Side-chain swaps in a minibinder against a DUF1059 domain-containing protein

The target was a DUF1059 domain-containing protein from Methanothrix sp.

Target sequence: MSMAKEEYKQLSCSDIGMACGFQVRAKTSDEVMKHAKTHATEAHSLKEISSNTEKKIKDNIKTVSVDVPEKK

Starting binder sequence: SNNFTELEQDLYQDIIKSMRENVREMAREGGREGLRAARRKLRRAFRGLRPAQRREADRILEETIAEVEREIQ

Folding the sequences together gives this model.
């Protein structure tokens, strides 16, 4: 089986010091941030995340490299 | 350096700001019933906070509810 490396962006609650099990992985930081904002609203009742907080969250989004099967 | 400590504090402040806005909004929509619902909802929202932050958030929540109750009268 042939494998390829693909890069993903990832964030978890523990990455930002929260004790919850949420984790998201997506191809871009903007996609990760979109899902993180939805989670914050629904799970933590956040109405708005300040621009300063948003910037710091983006700075903590990790890049991970994942072995994936090659496409047919 | 431990950037996540600064991030924790900033996020905590955003949570507190959102909590105050939620309490006032829910009171406008439902009066005293809205305040009871806000207490339940926001205590659940604090579950991810560190214990010391949760204790402080709970205190601020009750202070905010009391403030809004006085304004309703």
């Amino acid at each position: 089986m042939s494998m390829a490396k693909e890069e993903y962006k990832q964030l978890s609650c523990s990455d930002i010091g929260m004790a919850c099990g949420f984790q998201v992985r997506a191809k871009t930081s903007d996609e990760v941030m979109k899902h993180a904002k939805t989670h914050a609203t629904e799970a933590h009742s956040l109405k708005e995340i300040s621009s300063n907080t948003e910037k710091k969250i983006k700075d903590n989004i990790k890049t991970v490299s994942v072995d994936v099967p090659e496409k047919k | 350096s431990n950037n996540f400590t600064e991030l924790e504090q900033d996020l905590y402040q955003d949570i507190i700001k959102s909590m105050r806005e939620n309490v006032r909004e829910m009171a406008r929509e439902g009066g005293r019933e809205g305040l009871r619902a806000a207490r339940r909802k926001l205590r659940r929202a604090f579950r991810g906070l560190r214990p010391a932050q949760r204790r402080e958030a709970d205190r601020i929540l009750e202070e905010t509810i009391a403030e809004v109750e006085r304004e309703i009268q």

All structures and effects on binding described here were predicted by computation, and none was measured.

The first candidate carried Glu8Gln and Ile15Met in binder helix 1, where Glu8 lay against target Gly17 and Ile15 against target Leu46. The calculation had no clear preference, and the starting design remained the parent, the design on which further swaps were made. Both new residues kept the same partners, which may explain the tolerance.

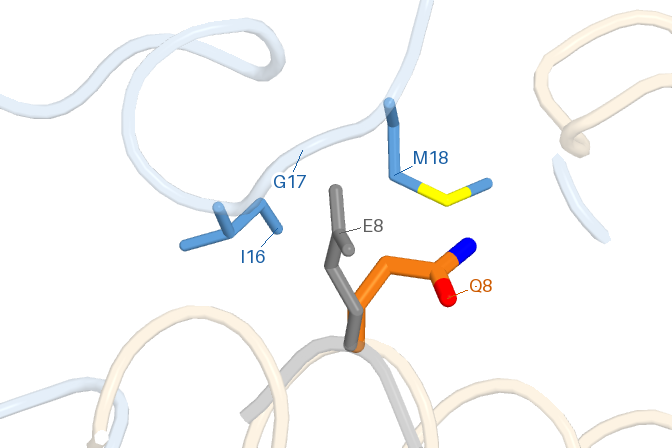
Glu8Gln near target Ile16, Gly17 and Met18, with the old side chain gray, the new one orange and target residues blue. The close-ups each come from a single predicted structure, whose polar contacts are dashed; a bond that most other predictions lack is treated as absent in the text.

Glu8Asn alone shortened and neutralized the side chain resting on target Gly17. By the model, binding was about as likely as before, and the swap was not kept. Asn8 hydrogen-bonded to the backbone of target Ile16 and Gly17, apparently without net benefit in this setting.

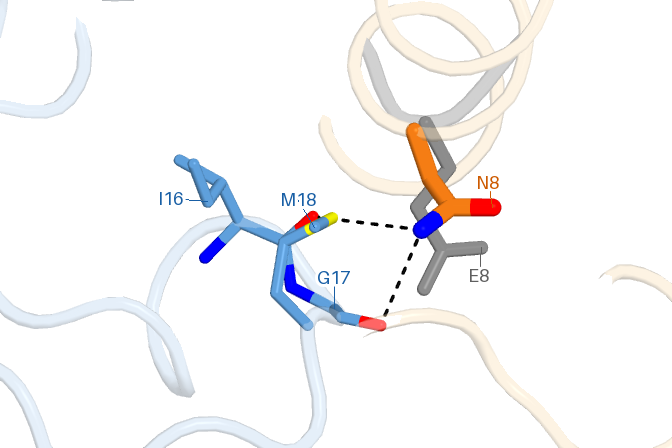
Glu8Asn beside target Ile16, Gly17 and Met18.

Asn22Gln lengthened a helix 1 residue that hydrogen-bonded to the target Ser45 backbone and touched target Lys47. It was neither favored nor disfavored, so the parent stood. Gln22 made the same contacts, suggesting that either amide could reach.

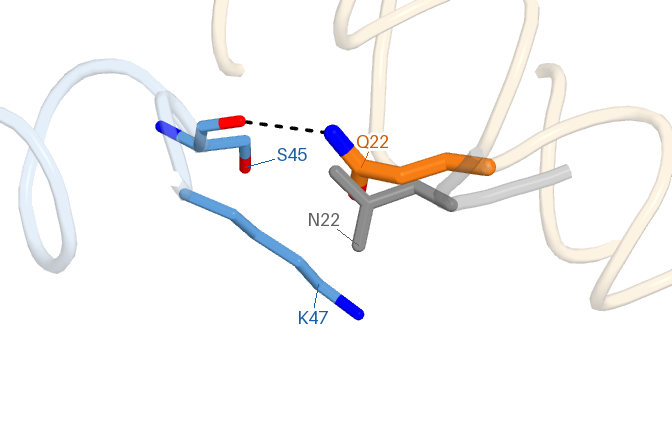
Asn22Gln with target Ser45 and Lys47.

The next candidate combined Phe4Val with Glu8Asn. Phe4, early in helix 1, only grazed target Ser14, Asp15 and Ile16, while Glu8 lay on target Gly17. The calculation strongly favored the pair, which became the parent. Val4 brushed the same residues plus target Gly17 and Asn60, and Asn8 hydrogen-bonded to the Gly17 backbone. Since Glu8Asn alone had been neutral, the gain appeared to require Val4, by itself or with Asn8. Removing the bulky ring may have let the helix settle against the target.

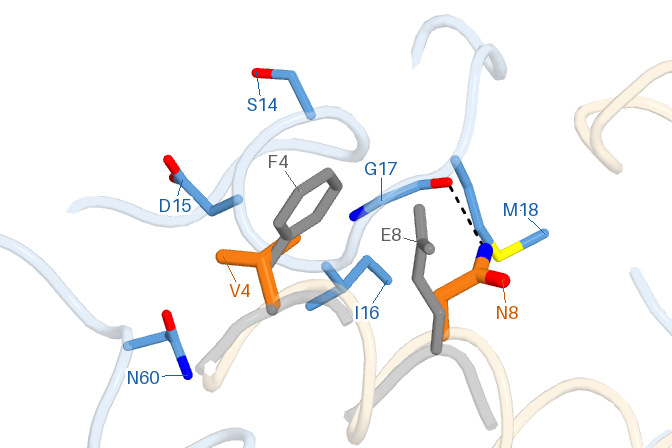
Phe4Val and Glu8Asn with target Ser14 through Met18 and Asn60.

Asn3Arg and Leu7Phe changed a binder loop residue with no steady target contact and a helix 1 leucine nestled against target Ile16, Lys56 and Ile57. This candidate was less likely to bind, by the model, and was dropped. Phe7 kept those partners and added target Asn60, which Arg3 also grazed, but binder Glu6 lost its salt bridge to target Lys56. The ring may have crowded the site, although neither swap was tested alone.

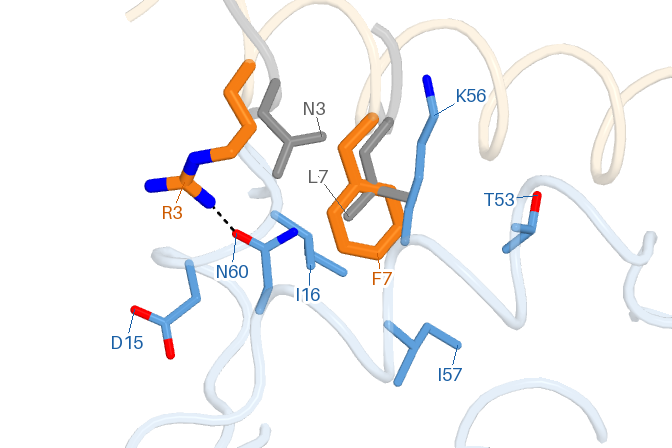
Leu7Phe and Asn3Arg near target Ile16, Lys56, Ile57 and Asn60.

Asp14Gln replaced a helix 1 residue that, in this parent, only skimmed target Leu46, Glu48, Ile49, Ser50 and Thr53. The modelled likelihood of binding hardly moved, and Asp14 stayed. Gln14 hydrogen-bonded to target Thr53 and the Ser50 backbone, suggesting that a negative charge was not essential here.

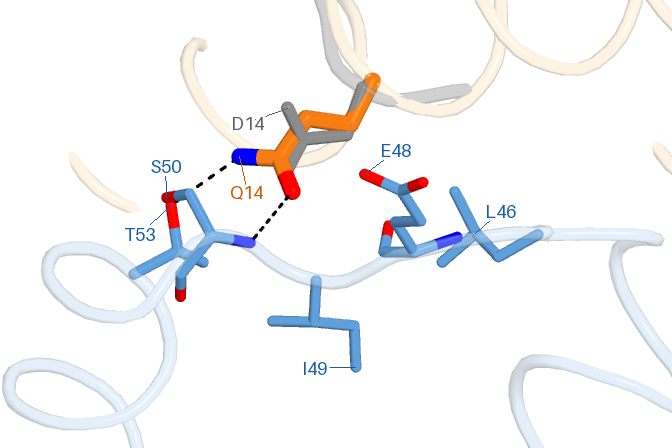
Asp14Gln among target Leu46, Glu48, Ile49, Ser50 and Thr53.

Asn8Glu restored the original glutamate, this time alongside Ile15Met. Asn8 had hydrogen-bonded to the target Gly17 backbone, and Ile15 had rested on target Leu46. The pair was strongly disfavored and discarded. Glu8 still touched Gly17 but lacked the hydrogen bond, while Met15 spread across target Met18, His44 and Leu46. Because Met15 had been tolerated earlier, albeit in another background, loss of the Asn8 amide was the likelier cause. Unlike a carboxylate, an amide can donate a hydrogen bond to a backbone carbonyl.

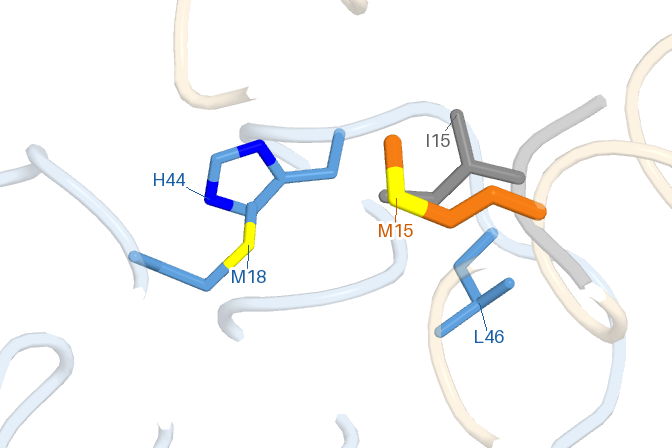
Ile15Met with target Met18, His44 and Leu46.

Asp14Glu was paired with Lys41Phe in helix 2. Asp14 sat loosely by target Ser50 and Thr53, and Lys41 just reached target Ser45. The calculation disfavored this candidate, leaving the parent in place. Glu14 hydrogen-bonded to Ser50 and Thr53 and Phe41 leaned on Ser45, but binder Ala45 lost its backbone hydrogen bond to target His44. The ring may have displaced helix 2, though the two effects could not be separated.

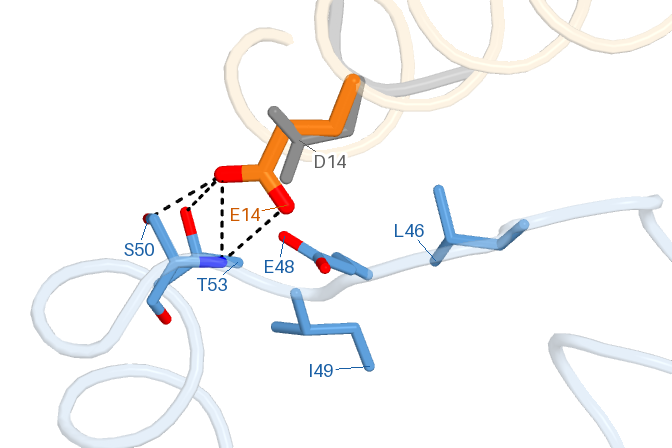
Asp14Glu near target Ile49, Ser50 and Thr53.

Ile15Leu and Glu69Ala altered the residue lying on target Leu46 and a helix 3 residue with no steady target contact. By the model, this candidate was more likely to bind, and it became the parent. Leu15 only brushed target His44 and Leu46, Ala69 made no lasting contact, and binder Asn8 gained a hydrogen bond to the target Ile16 backbone. The swapped residues' own contacts did not explain the gain, and neither could be credited alone.

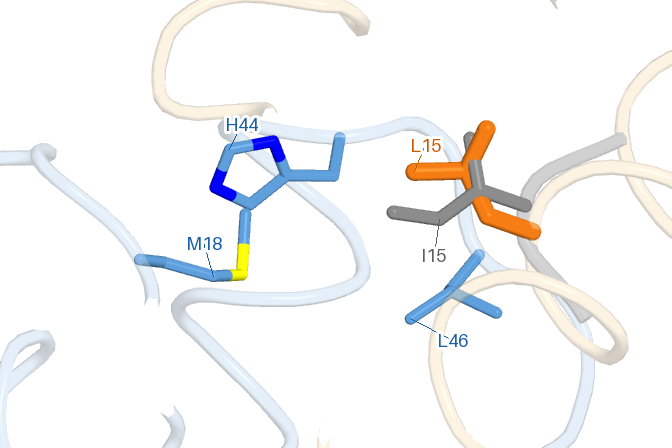
Ile15Leu beside target Met18, His44 and Leu46.

Asp10Gln and Asn22Ser both fell in helix 1. Asp10 formed a salt bridge with target Lys56, hydrogen-bonded to target Asn52 and touched target Thr53, while Asn22 bonded to the target Ser45 backbone. Binding became far less likely, by the model, and the pair was dropped. No reliable bound arrangement emerged, so new contacts could not be assigned. The lost charge, the shorter reach of serine, or both may have been responsible.

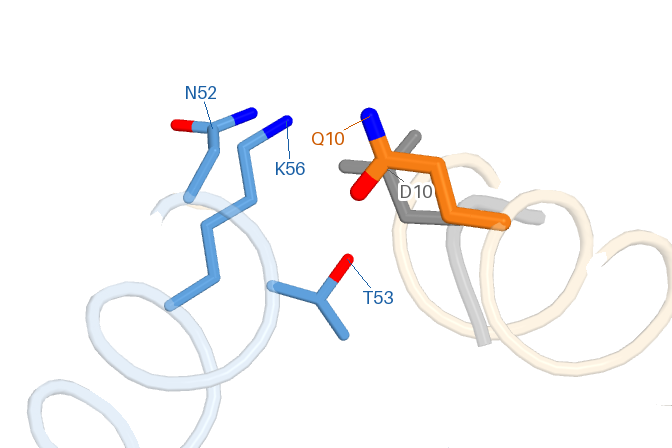
Asp10Gln with target Asn52, Thr53 and Lys56.

Asp10Glu lengthened the same partner of target Lys56, and Arg47Val replaced a binder loop residue lightly touching target Met18 and His44. The calculation was indifferent, and the parent was retained. Glu10 preserved the salt bridge and hydrogen-bonded to target Thr53, while Val47 stayed peripheral. This suggested that charge mattered more than length at position 10.

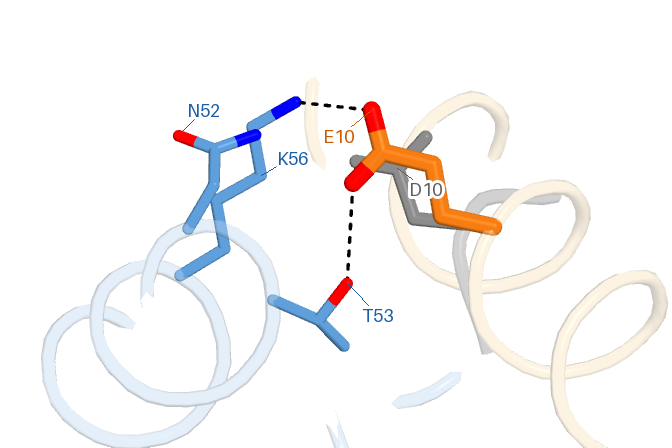
Asp10Glu with target Asn52, Thr53 and Lys56.

Leu7Trp came with Glu25Asp, farther along helix 1. Leu7 sat against target Ile16, Lys56, Ile57 and Asn60, and Glu25 formed a salt bridge with target Lys47. The candidate was heavily disfavored and set aside. Asp25 kept the bridge, and Trp7 retained most of leucine's partners while hydrogen-bonding to the Ile16 backbone. These contacts did not explain the decline, although excess bulk at position 7 would also fit the phenylalanine result.

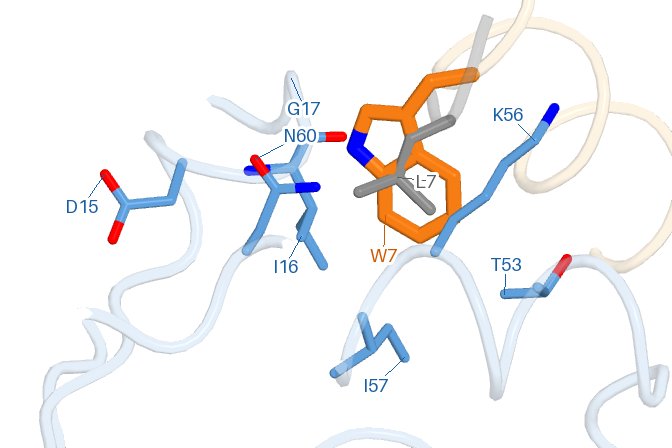
Leu7Trp among target Ile16, Thr53, Lys56, Ile57 and Asn60.

Asp14Arg and Glu21Tyr were introduced together in helix 1. In this parent, Asp14 hydrogen-bonded to target Ser50 and Thr53, and Glu21 lay along target Lys47. The model rated the candidate much less likely to bind, and it was not kept. Its placement on the target was uncertain. Arginine may have been too long for the site, or tyrosine may have removed a useful negative charge near Lys47.

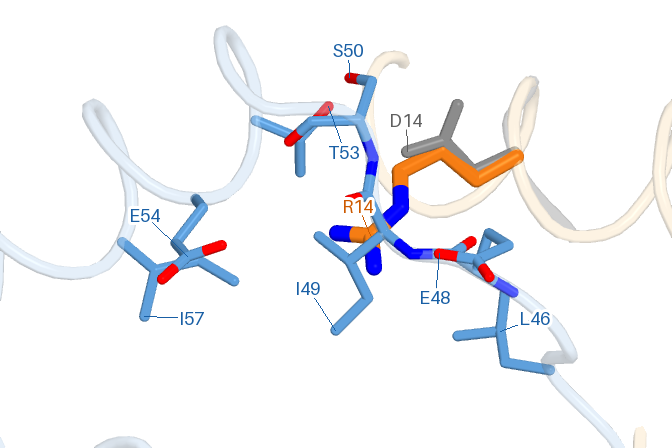
Asp14Arg, laid onto the parent's pose, near target Ser50, Thr53, Glu54 and Ile57.

Leu7Asn and Asp10Gln changed the leucine lying on target Ile16 and Ile57 and the aspartate paired with target Lys56. The calculation strongly disfavored the combination, and the parent stood. No dependable complex was predicted. A polar amide would probably suit the two isoleucines poorly, but Asp10Gln had already appeared in a strongly disfavored pair and could have accounted for the loss.

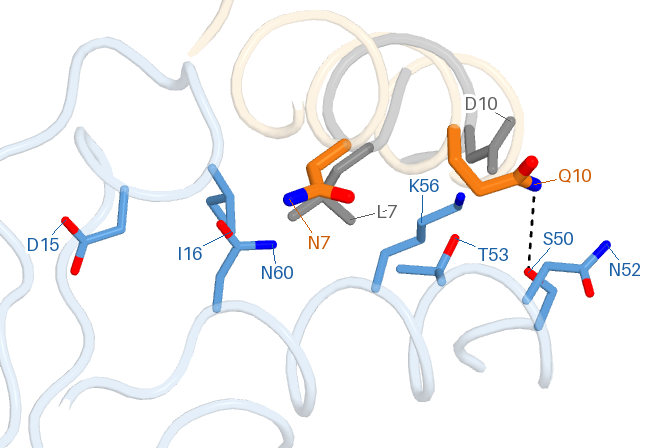
Leu7Asn and Asp10Gln with target Ile16, Asn52, Thr53, Lys56 and Asn60.

Glu6Pro and Asp14Asn replaced a helix 1 residue that grazed target Lys56 and the aspartate bonded to target Ser50 and Thr53. By the model, binding was far less likely, and neither swap was carried forward. The binder could not be positioned with confidence. Proline lacks a backbone amide hydrogen and may have distorted the helix. Glutamine had been tolerated at position 14, but a cost from asparagine could not be excluded.

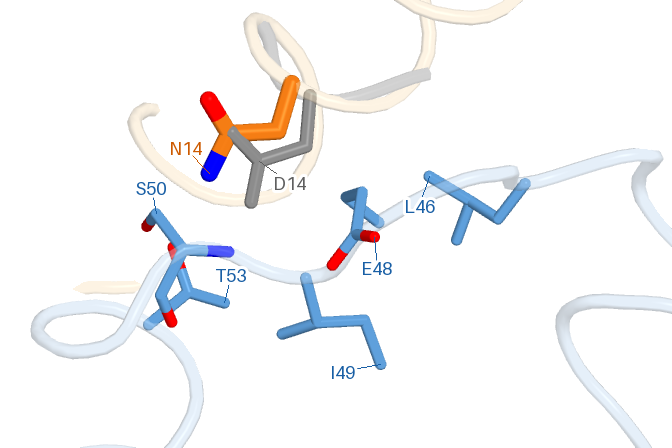
Asp14Asn, laid onto the parent's pose, near target Ile49, Ser50 and Thr53.

Leu7Val alone shortened the side chain contacting target Ile16, Lys56, Ile57 and Asn60. It was favored by the calculation and kept. Val7 held the first three partners and gave up Asn60. A compact hydrophobic group probably fitted this patch best, consistent with the disfavored candidates bearing phenylalanine, tryptophan or asparagine there.

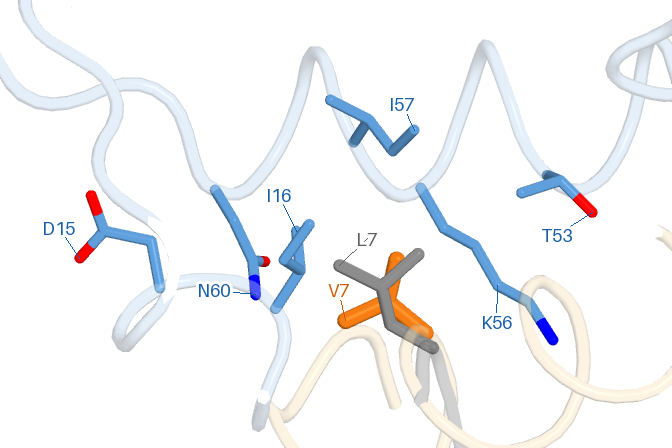
Leu7Val among target Ile16, Lys56, Ile57 and Asn60.

That candidate was the best overall, carrying Phe4Val, Leu7Val, Glu8Asn, Ile15Leu and Glu69Ala. By the model, it was far more likely to bind than the starting design, and its interface was predicted with confidence.

Final binder sequence: SNNVTEVNQDLYQDLIKSMRENVREMAREGGREGLRAARRKLRRAFRGLRPAQRREADRILEETIAEVAREIQ

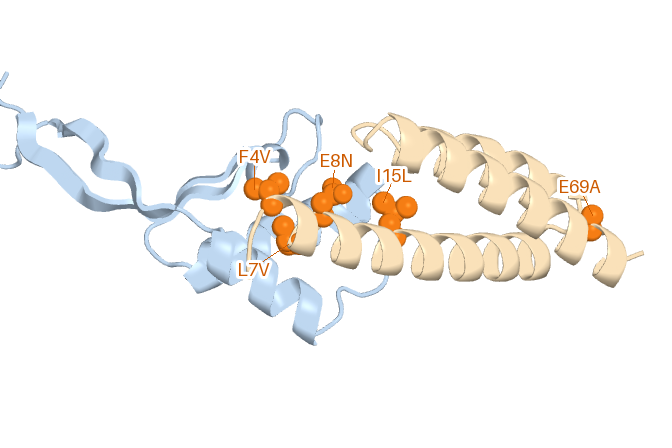
The whole final complex, with the target pale blue, the binder pale orange and side chains that differ from the start as orange spheres.

Against this target, the predictions favored an interface carried mainly by binder helix 1. Compact valines at positions 4 and 7, together with Leu11, gathered around target Ile16, and Asn8 offered an amide to the backbone of target Ile16 and Gly17. Position 10 suited an acid facing target Lys56, and position 14 a hydrogen-bonding residue, aspartate or glutamine, facing target Ser50 and Thr53. Farther along, binder Ser18, Glu21, an amide at 22 and Glu25 engaged target Ser45 through Lys47, while the backbones of binder Ala45 and Gly48 bonded to target His44 and Ala19, respectively.

The predictions disfavored candidates with an aromatic or polar residue at binder position 7, glutamate restored at 8, a neutral residue at 10, arginine at 14, phenylalanine at 41 or proline within helix 1, although each of these cautions rested on paired swaps. Added contacts alone did not reliably make a candidate more likely to bind, by the model.